# Substitutions in a minibinder against antibiotic biosynthesis monooxygenase

A lone tryptophan, accompanied by several arginines, marked the strands of the binding site on this antibiotic biosynthesis monooxygenase from Comamonadaceae. Neighbouring helices formed the rest of the site, and the binder was an 87-residue miniprotein. All structures and effects described here came from computational prediction, not measurement.

Target sequence: MTLQACARAIYWRAKPGQLDAYSAYLNQHVEPVDEEARRQGALRSFMTLVDRTPDAPWTHMRLFVFDSYQSRSSMLTALAAAANTVTPDPQQRAERAVHAATLRDRVGEADFDLQGPLHAA

Starting binder sequence: MKLTKKQLEEIKKAIKEIKKDYNKSFNIEDEKIVISIFPIKLKGKPGIYIEIWSEEDDGEPSFTLPFVATDEEELEKALKKLEKLVK

Computed backbone of the complex, before any changes:
């Protein structure tokens, strides 16, 4: 197995007027799941880049950094499992999903190789 | 994200089973998709919540579908939304 540091970006567009509300939603309900996946070793780090330019095609880029292609390929099951750990009550997850649909739309995704040294945290 | 016809039929079976016993939950998964189907309460009524996770997700699922399971109009709309995901 070749260790290639890599990343996955997921692009979201906040609905009009909802940029700050979506940022708050991410901090409160989504990032804890990402952090649990990181704590379990499924990803090296994550961050959200916010583009406040008027009429930008996306407002939030969710970036996930991995130590290898294998780690990136495993992100699906790791995040699903982390969600069950952080918010095991499907009632709460359903209520949050209804709210999230009012905040943003999915735009797209991309995979990257990381060039250069991956610095320790 | 796309469902296979088989996955859609498995979801329909799970919905029928949950309507018989609102203590049951179901998972349907392969290498590229994780589908979870849960009983919930919605608007004070028995409901179903479906999460579908795909390879391109962050800390929330790419497709979610809560609906009132005892409301035939909501059930039909939910099934139509799921059918649109079938390739």

Each trial made substitutions in the template, the best binder so far, and was compared with it.

## Trial 1: Lys41Gly, Glu51Ile, Glu56Ala

Binder Lys41 and Glu56 made backbone hydrogen bonds to target Gln91 and Arg106, respectively, while Glu51 formed a salt bridge with target Arg93. The variant greatly underperformed in silico and was dropped. No reliable complex was predicted. Losing the salt bridge may have contributed, but the substitutions were not separated.

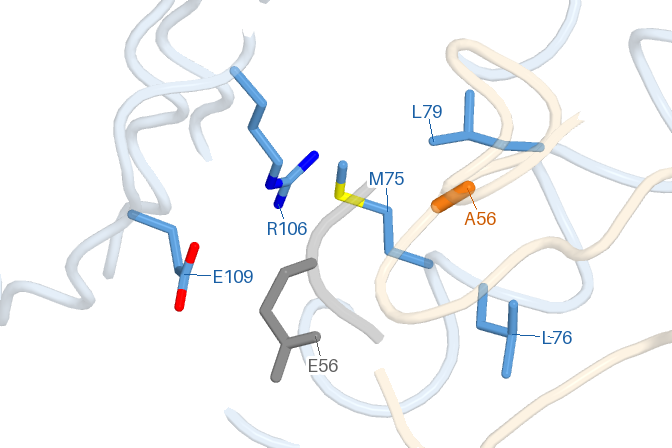
Glu56Ala, laid onto the template's pose near target Arg106 and Glu109, with the old side chain gray, the new one orange and target residues blue. Each close-up shows one of several predicted models, with close polar atoms joined by dashes; the text follows the consensus of the predictions, so the two can differ.

## Trial 2: Val34Ile

Val34, on the binder's second strand, packed against target Leu76 and Ala80. Performance in silico was essentially unchanged, so the template stayed. Isoleucine kept Leu76 but lost Ala80, and binder Pro66 gained contact with target Val98. Either branched hydrophobic side chain seemed acceptable.

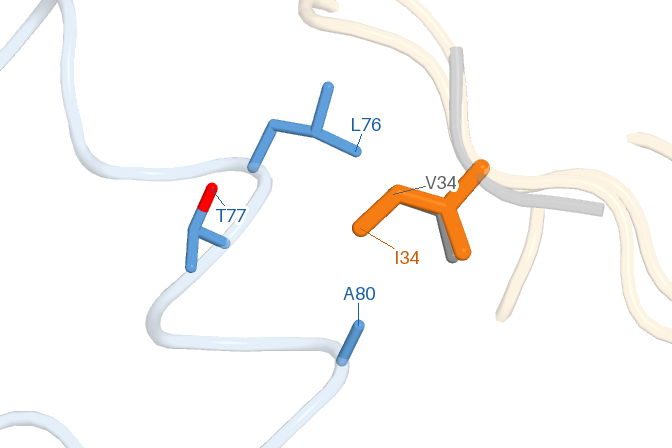
Val34Ile beside target Leu76, Thr77 and Ala80.

## Trial 3: Lys32Arg, Phe38Leu, Gly59Thr

In the binder, Lys32 grazed target Leu76, Phe38 rested on target Pro90, and the Gly59 backbone hydrogen-bonded to target Asp34. This combination underperformed by a wide margin in silico and was discarded. Its placement was uncertain; losing an aromatic ring or constraining the glycine loop could have been responsible.

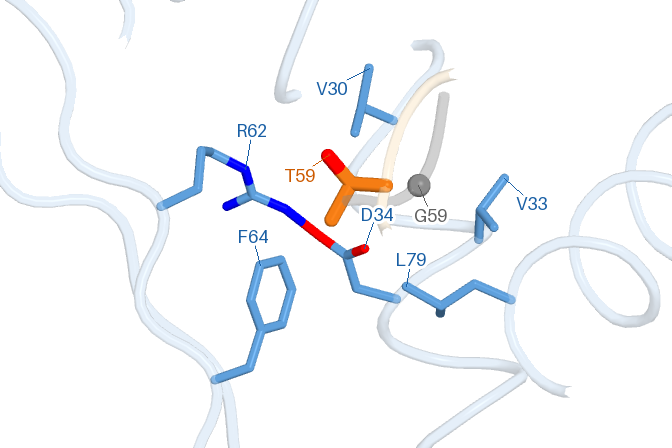
Gly59Thr near target Val30, Val33 and Asp34.

## Trial 4: Val34Ile, Phe38Tyr, Ser62Ala

Binder Val34 lay against target Leu76 and Ala80, Phe38 against target Pro90, and Ser62 just within reach of target Arg106. The variant outperformed the template in silico and replaced it. Tyr38 preserved the ring packing and added a hydrogen bond to target Arg93, while Ala62 remained peripheral. Ile34 and Pro66 behaved as in trial 2. Since Val34Ile alone had been neutral, the tyrosine hydroxyl was a plausible, though unisolated, source of the gain.

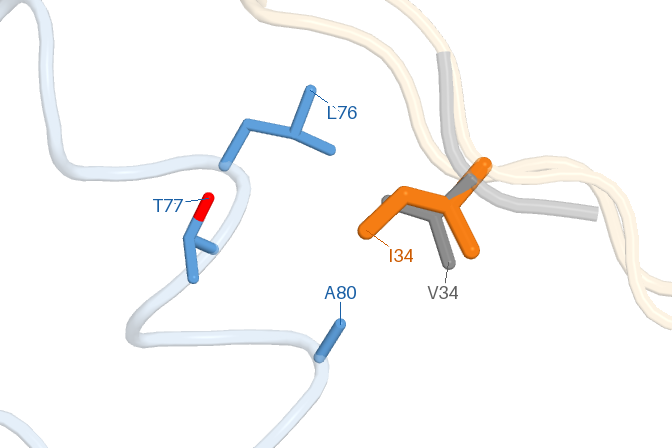
Val34Ile with target Leu76, Thr77 and Ala80.

## Trial 5: Gln7Asn

Gln7, in the binder's first helix, had no persistent target contact. The variant roughly matched the template in silico and was not adopted. Asparagine also stayed clear of the target, which probably explained the indifference.

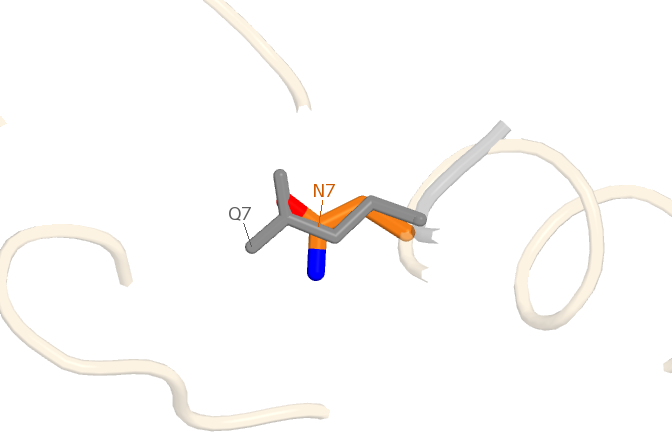
Gln7Asn, with no target residue close enough to be drawn.

## Trial 6: Tyr49Gly, Ala62Leu, Thr64Met

On the binder's strands, Tyr49 covered target Arg93, Ala94 and Ala97, Thr64 also met Ala97, and Ala62 brushed target Arg106. Severe underperformance in silico ruled the variant out. No dependable binding mode emerged. Glycine may have removed packing and weakened the strand, or the larger side chains may have crowded the interface.

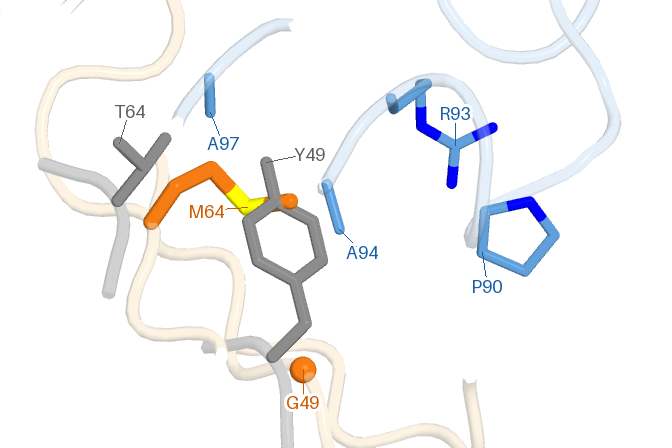
Tyr49Gly and Thr64Met facing target Arg93, Ala94 and Ala97.

## Trial 7: Ile33Val, Glu55Asp, Pro66Val

Binder Ile33 skimmed target Leu76, the Glu55 backbone hydrogen-bonded to target Arg8, and Pro66 packed against target Val98. Together the substitutions outperformed the template in silico, and all were carried forward. Val33 and Asp55 kept the earlier contacts, whereas Val66 additionally reached target Ala94. Binder Glu56 gained a salt bridge with target Arg106, and Tyr49 lost target Ala97. Valine's suitability for strands and nonpolar surfaces may have helped, as may the new charge pair.

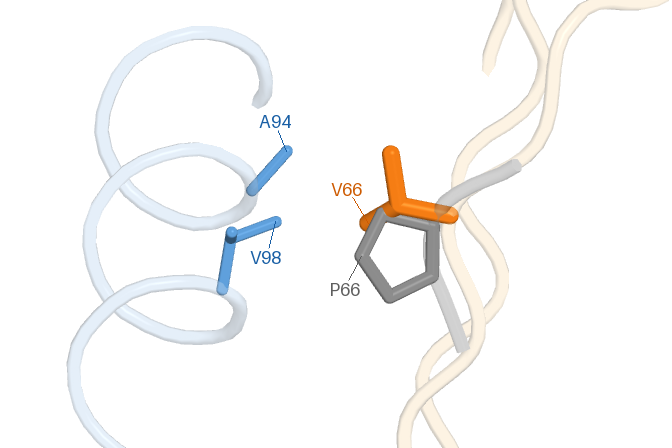
Pro66Val against target Ala94 and Val98.

## Trial 8: Glu51Trp

Glu51, on the binder's third strand, paired with target Arg93. Tryptophan underperformed drastically in silico, and glutamate was retained. The prediction gave no trustworthy arrangement of the chains. This single substitution suggested that the position needed its negative charge, could not house a bulky ring, or both.

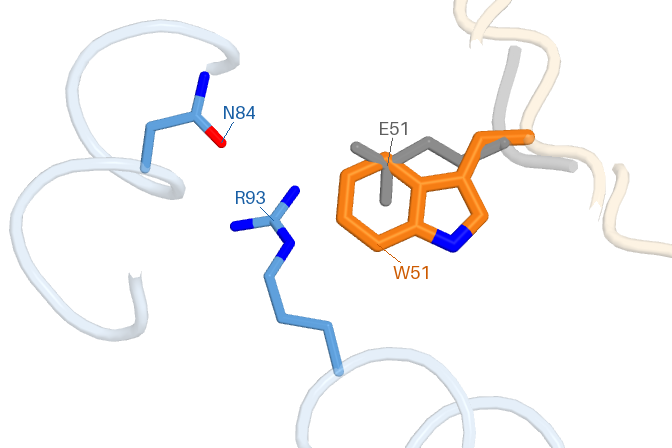
Glu51Trp near target Asn84 and Arg93.

## Trial 9: Lys32His, Glu51Asp, Gly59Ala

Binder Lys32 lightly touched target Leu76, Glu51 bridged to target Arg93, and the Gly59 backbone bonded to target Asp34. In silico, the variant heavily underperformed the template, which stood. Docking was unresolved. Aspartate may have been too short for the salt bridge, or the loop may have required glycine's flexibility.

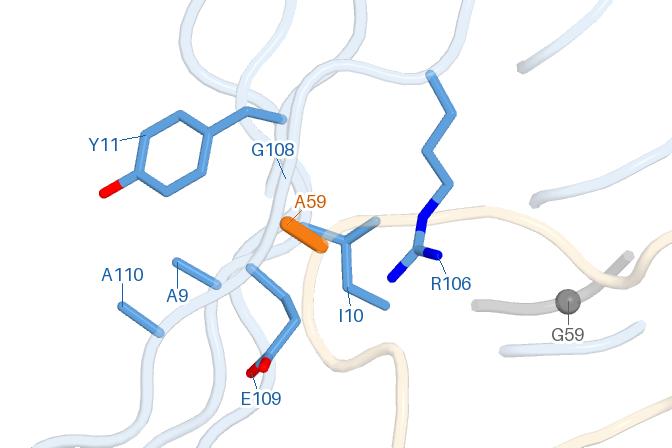
Gly59Ala, laid onto the template's pose, with target Ile10, Arg106 and Glu109.

## Trial 10: Asp55Ile

Binder loop residue Asp55 made a backbone hydrogen bond to target Arg8. The substitution underperformed markedly in silico and was rejected. Isoleucine only grazed target Arg8, Ser73 and Leu76. Binder Asp58 gained packing on target Ile10, but the Glu56 salt bridge to target Arg106 and the Glu60 hydrogen bond to target Tyr25 disappeared. A branched hydrophobic residue apparently shifted a loop that had accommodated either acid.

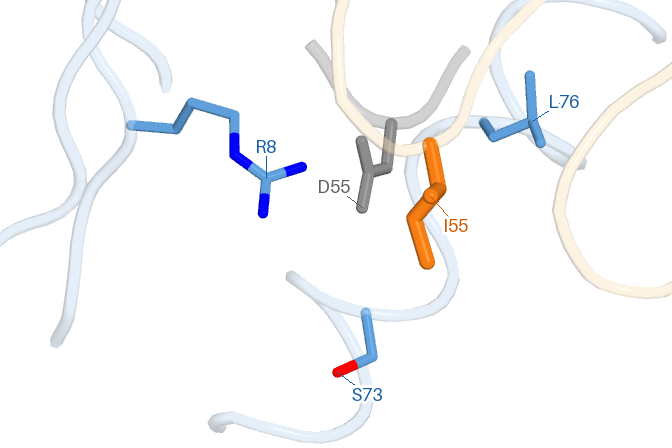
Asp55Ile among target Arg8, Ser73 and Leu76.

## Trial 11: Tyr38Arg, Glu56Ala, Asp57Ala

Binder Tyr38 engaged target Pro90 and Arg93, Glu56 paired with target Arg106 despite nearby Glu109, and Asp57 brushed target Ile10, Met75 and Leu79. The template was kept, as the variant greatly underperformed in silico. The complex could not be placed reliably. Adding a positive charge while removing acids probably suited this arginine-rich site poorly.

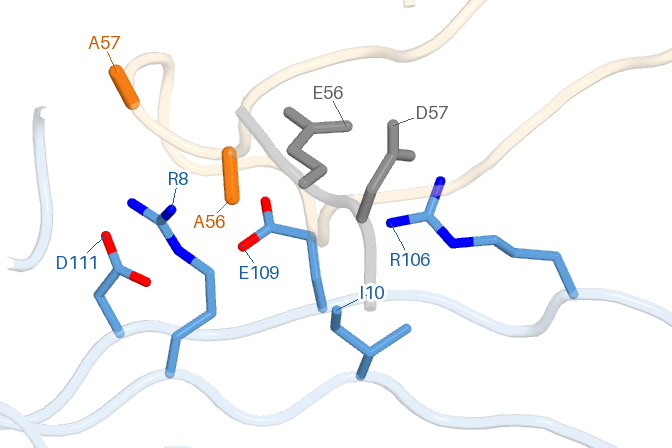
Glu56Ala and Asp57Ala, laid onto the template's pose, near target Ile10, Arg106 and Glu109.

## Trial 12: Glu51Asp, Asp57Leu, Val66Arg

Binder Glu51 paired with target Arg93, Asp57 lay loosely by target Ile10, Met75 and Leu79, and Val66 covered target Ala94 and Val98. This set also underperformed sharply in silico and was abandoned. Without a credible predicted complex the cause was unclear, although a shortened acid and a charge on a nonpolar patch were both candidates.

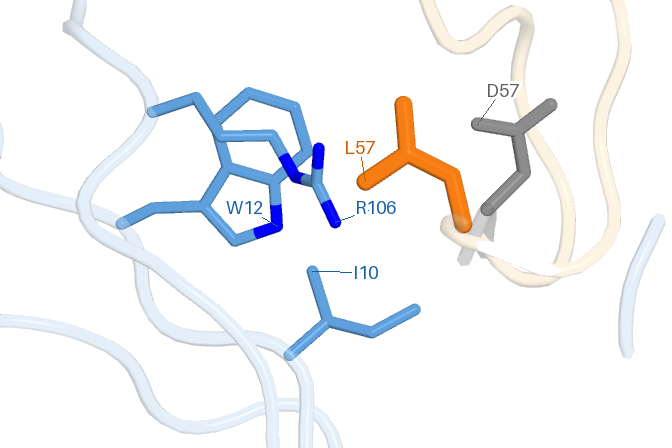
Asp57Leu, laid onto the template's pose, near target Ile10, Trp12 and Arg106.

## Trial 13: Lys41Arg, Glu51Pro, Trp53Tyr

The backbone of binder Lys41 bonded to target Gln91, Glu51 bridged to target Arg93, and Trp53 spanned target Leu76, Leu79, Ala80 and Ala83. The variant underperformed substantially in silico, leaving the template in place. Arg41 kept the backbone bond, but Pro51 made no lasting contact and Tyr53 retained only Ala80. Binder Tyr49 gained target Pro90, which presumably could not offset the lost salt bridge and hydrophobic coverage.

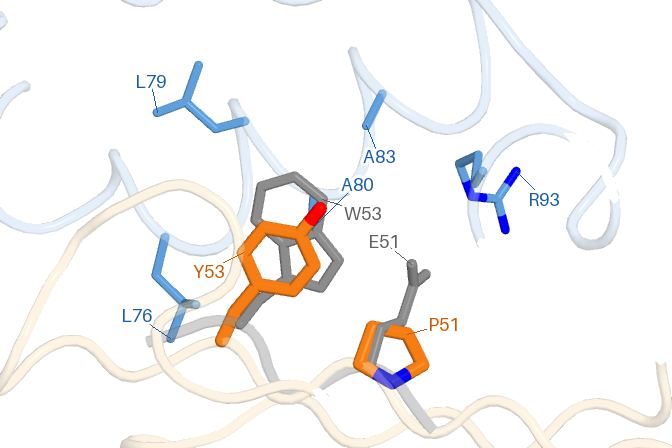
Trp53Tyr and Glu51Pro opposite target Leu79, Ala80, Ala83 and Arg93.

## Trial 14: Tyr38Pro, Ser54Trp, Gly59Asp

Binder Tyr38 contacted target Pro90 and Arg93, Ser54 skimmed target Leu76, and Gly59 made its backbone bond to target Asp34. Far underperforming in silico, the variant was set aside. Its orientation remained uncertain. Proline could have disrupted the strand, tryptophan could have crowded the loop, and the new aspartate could have repelled target Asp34.

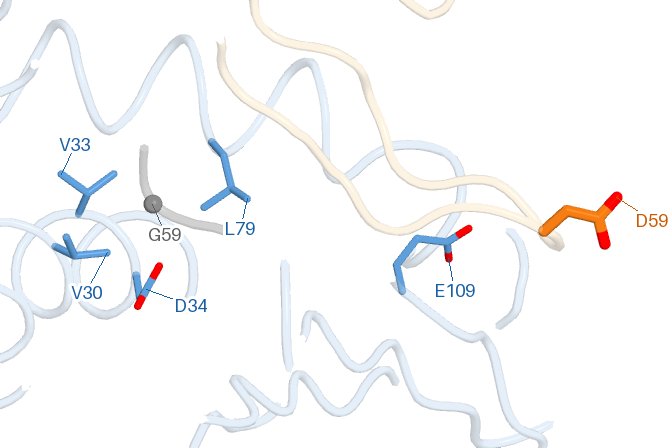
Gly59Asp, laid onto the template's pose, near target Val33 and Asp34.

## Trial 15: Asp57Ser

Binder Asp57, salt-bridged to target Arg106 in the starting design, now made only glancing contact with target Ile10, Met75 and Leu79. Serine outperformed it in silico, giving a new template. The glancing contacts persisted, binder Ile34 gained target Thr77, and Glu56 lost its backbone bond to target Arg106. The contacts offered no clear explanation, though removing an unpaired charge near hydrophobic residues may have helped.

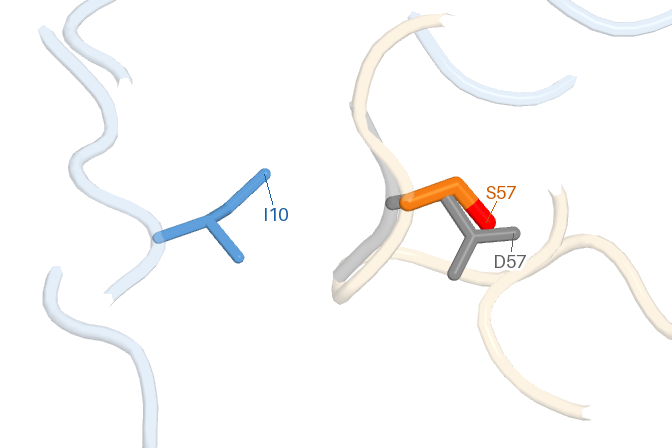
Asp57Ser beside target Ile10.

## Trial 16: Glu31Arg, Tyr49Lys, Val66Thr

Binder Glu31 grazed target Leu76, Tyr49 packed against target Arg93 and Ala94, and Val66 against target Ala94 and Val98. The variant underperformed strongly in silico and was not kept. Arg31 stayed peripheral, Lys49 placed a positive charge near Arg93, and Thr66 only brushed Ala94. Binder Asp58 also lost its hydrogen bond to target Trp12. Repulsion and reduced nonpolar packing were likely contributors.

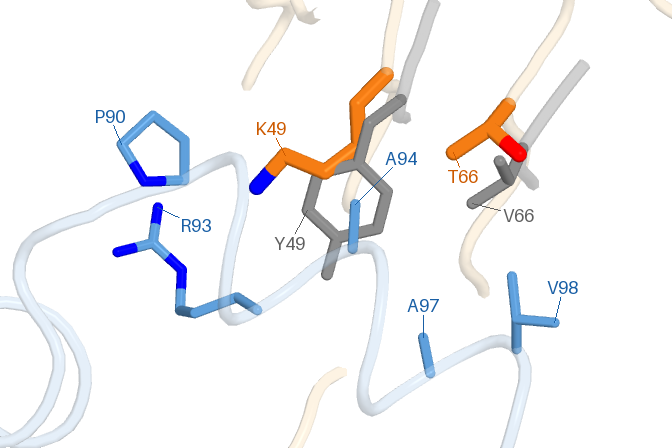
Tyr49Lys and Val66Thr facing target Arg93, Ala94 and Val98.

## The resulting design

The best design came from trial 15 and far outperformed the starting binder in silico, with a confidently predicted interface. It carried Ile33Val, Val34Ile, Phe38Tyr, Glu55Asp, Asp57Ser, Ser62Ala and Pro66Val.

Final binder sequence: MKLTKKQLEEIKKAIKEIKKDYNKSFNIEDEKVIISIYPIKLKGKPGIYIEIWSDESDGEPAFTLVFVATDEEELEKALKKLEKLVK

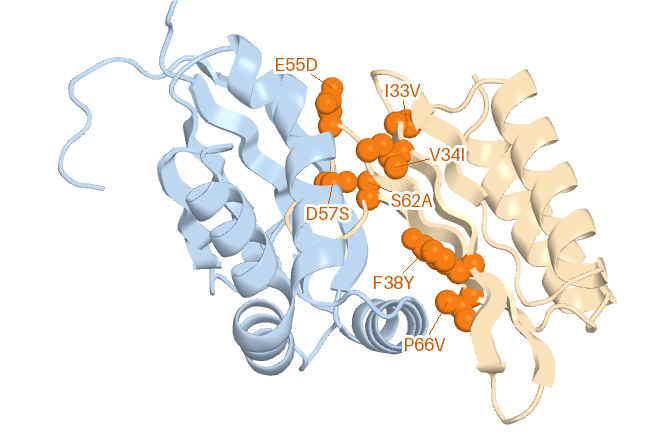
The final complex, with the target pale blue, the binder pale orange and side chains differing from the start as orange spheres.

## What the predictions favored

Against the target's helices, the predictions favored aromatic and branched hydrophobic binder residues: Trp53 on Leu79, Ala80 and Ala83, Ile34 on Leu76 and Thr77, and Ile40 and Val66 around Ala94. Target Arg93 was best served by binder Glu51 as a charge partner, with Tyr38 hydrogen-bonding and Tyr49 packing alongside.

Against the target's strands, they favored an acidic loop, with binder Asp55, Glu56, Asp58 and Glu60 pairing with target Arg8, Arg106, Arg62 and Arg104, respectively. Asp58 also hydrogen-bonded to target Trp12, and small, neutral serine was preferred to aspartate at binder position 57.

The clearest binder substitutions to avoid were tryptophan at 51 and isoleucine at 55. Evidence from combined substitutions also argued, less firmly, against replacing Gly59, shortening Glu51, shrinking Trp53, making position 66 polar or placing positive charge near target Arg93.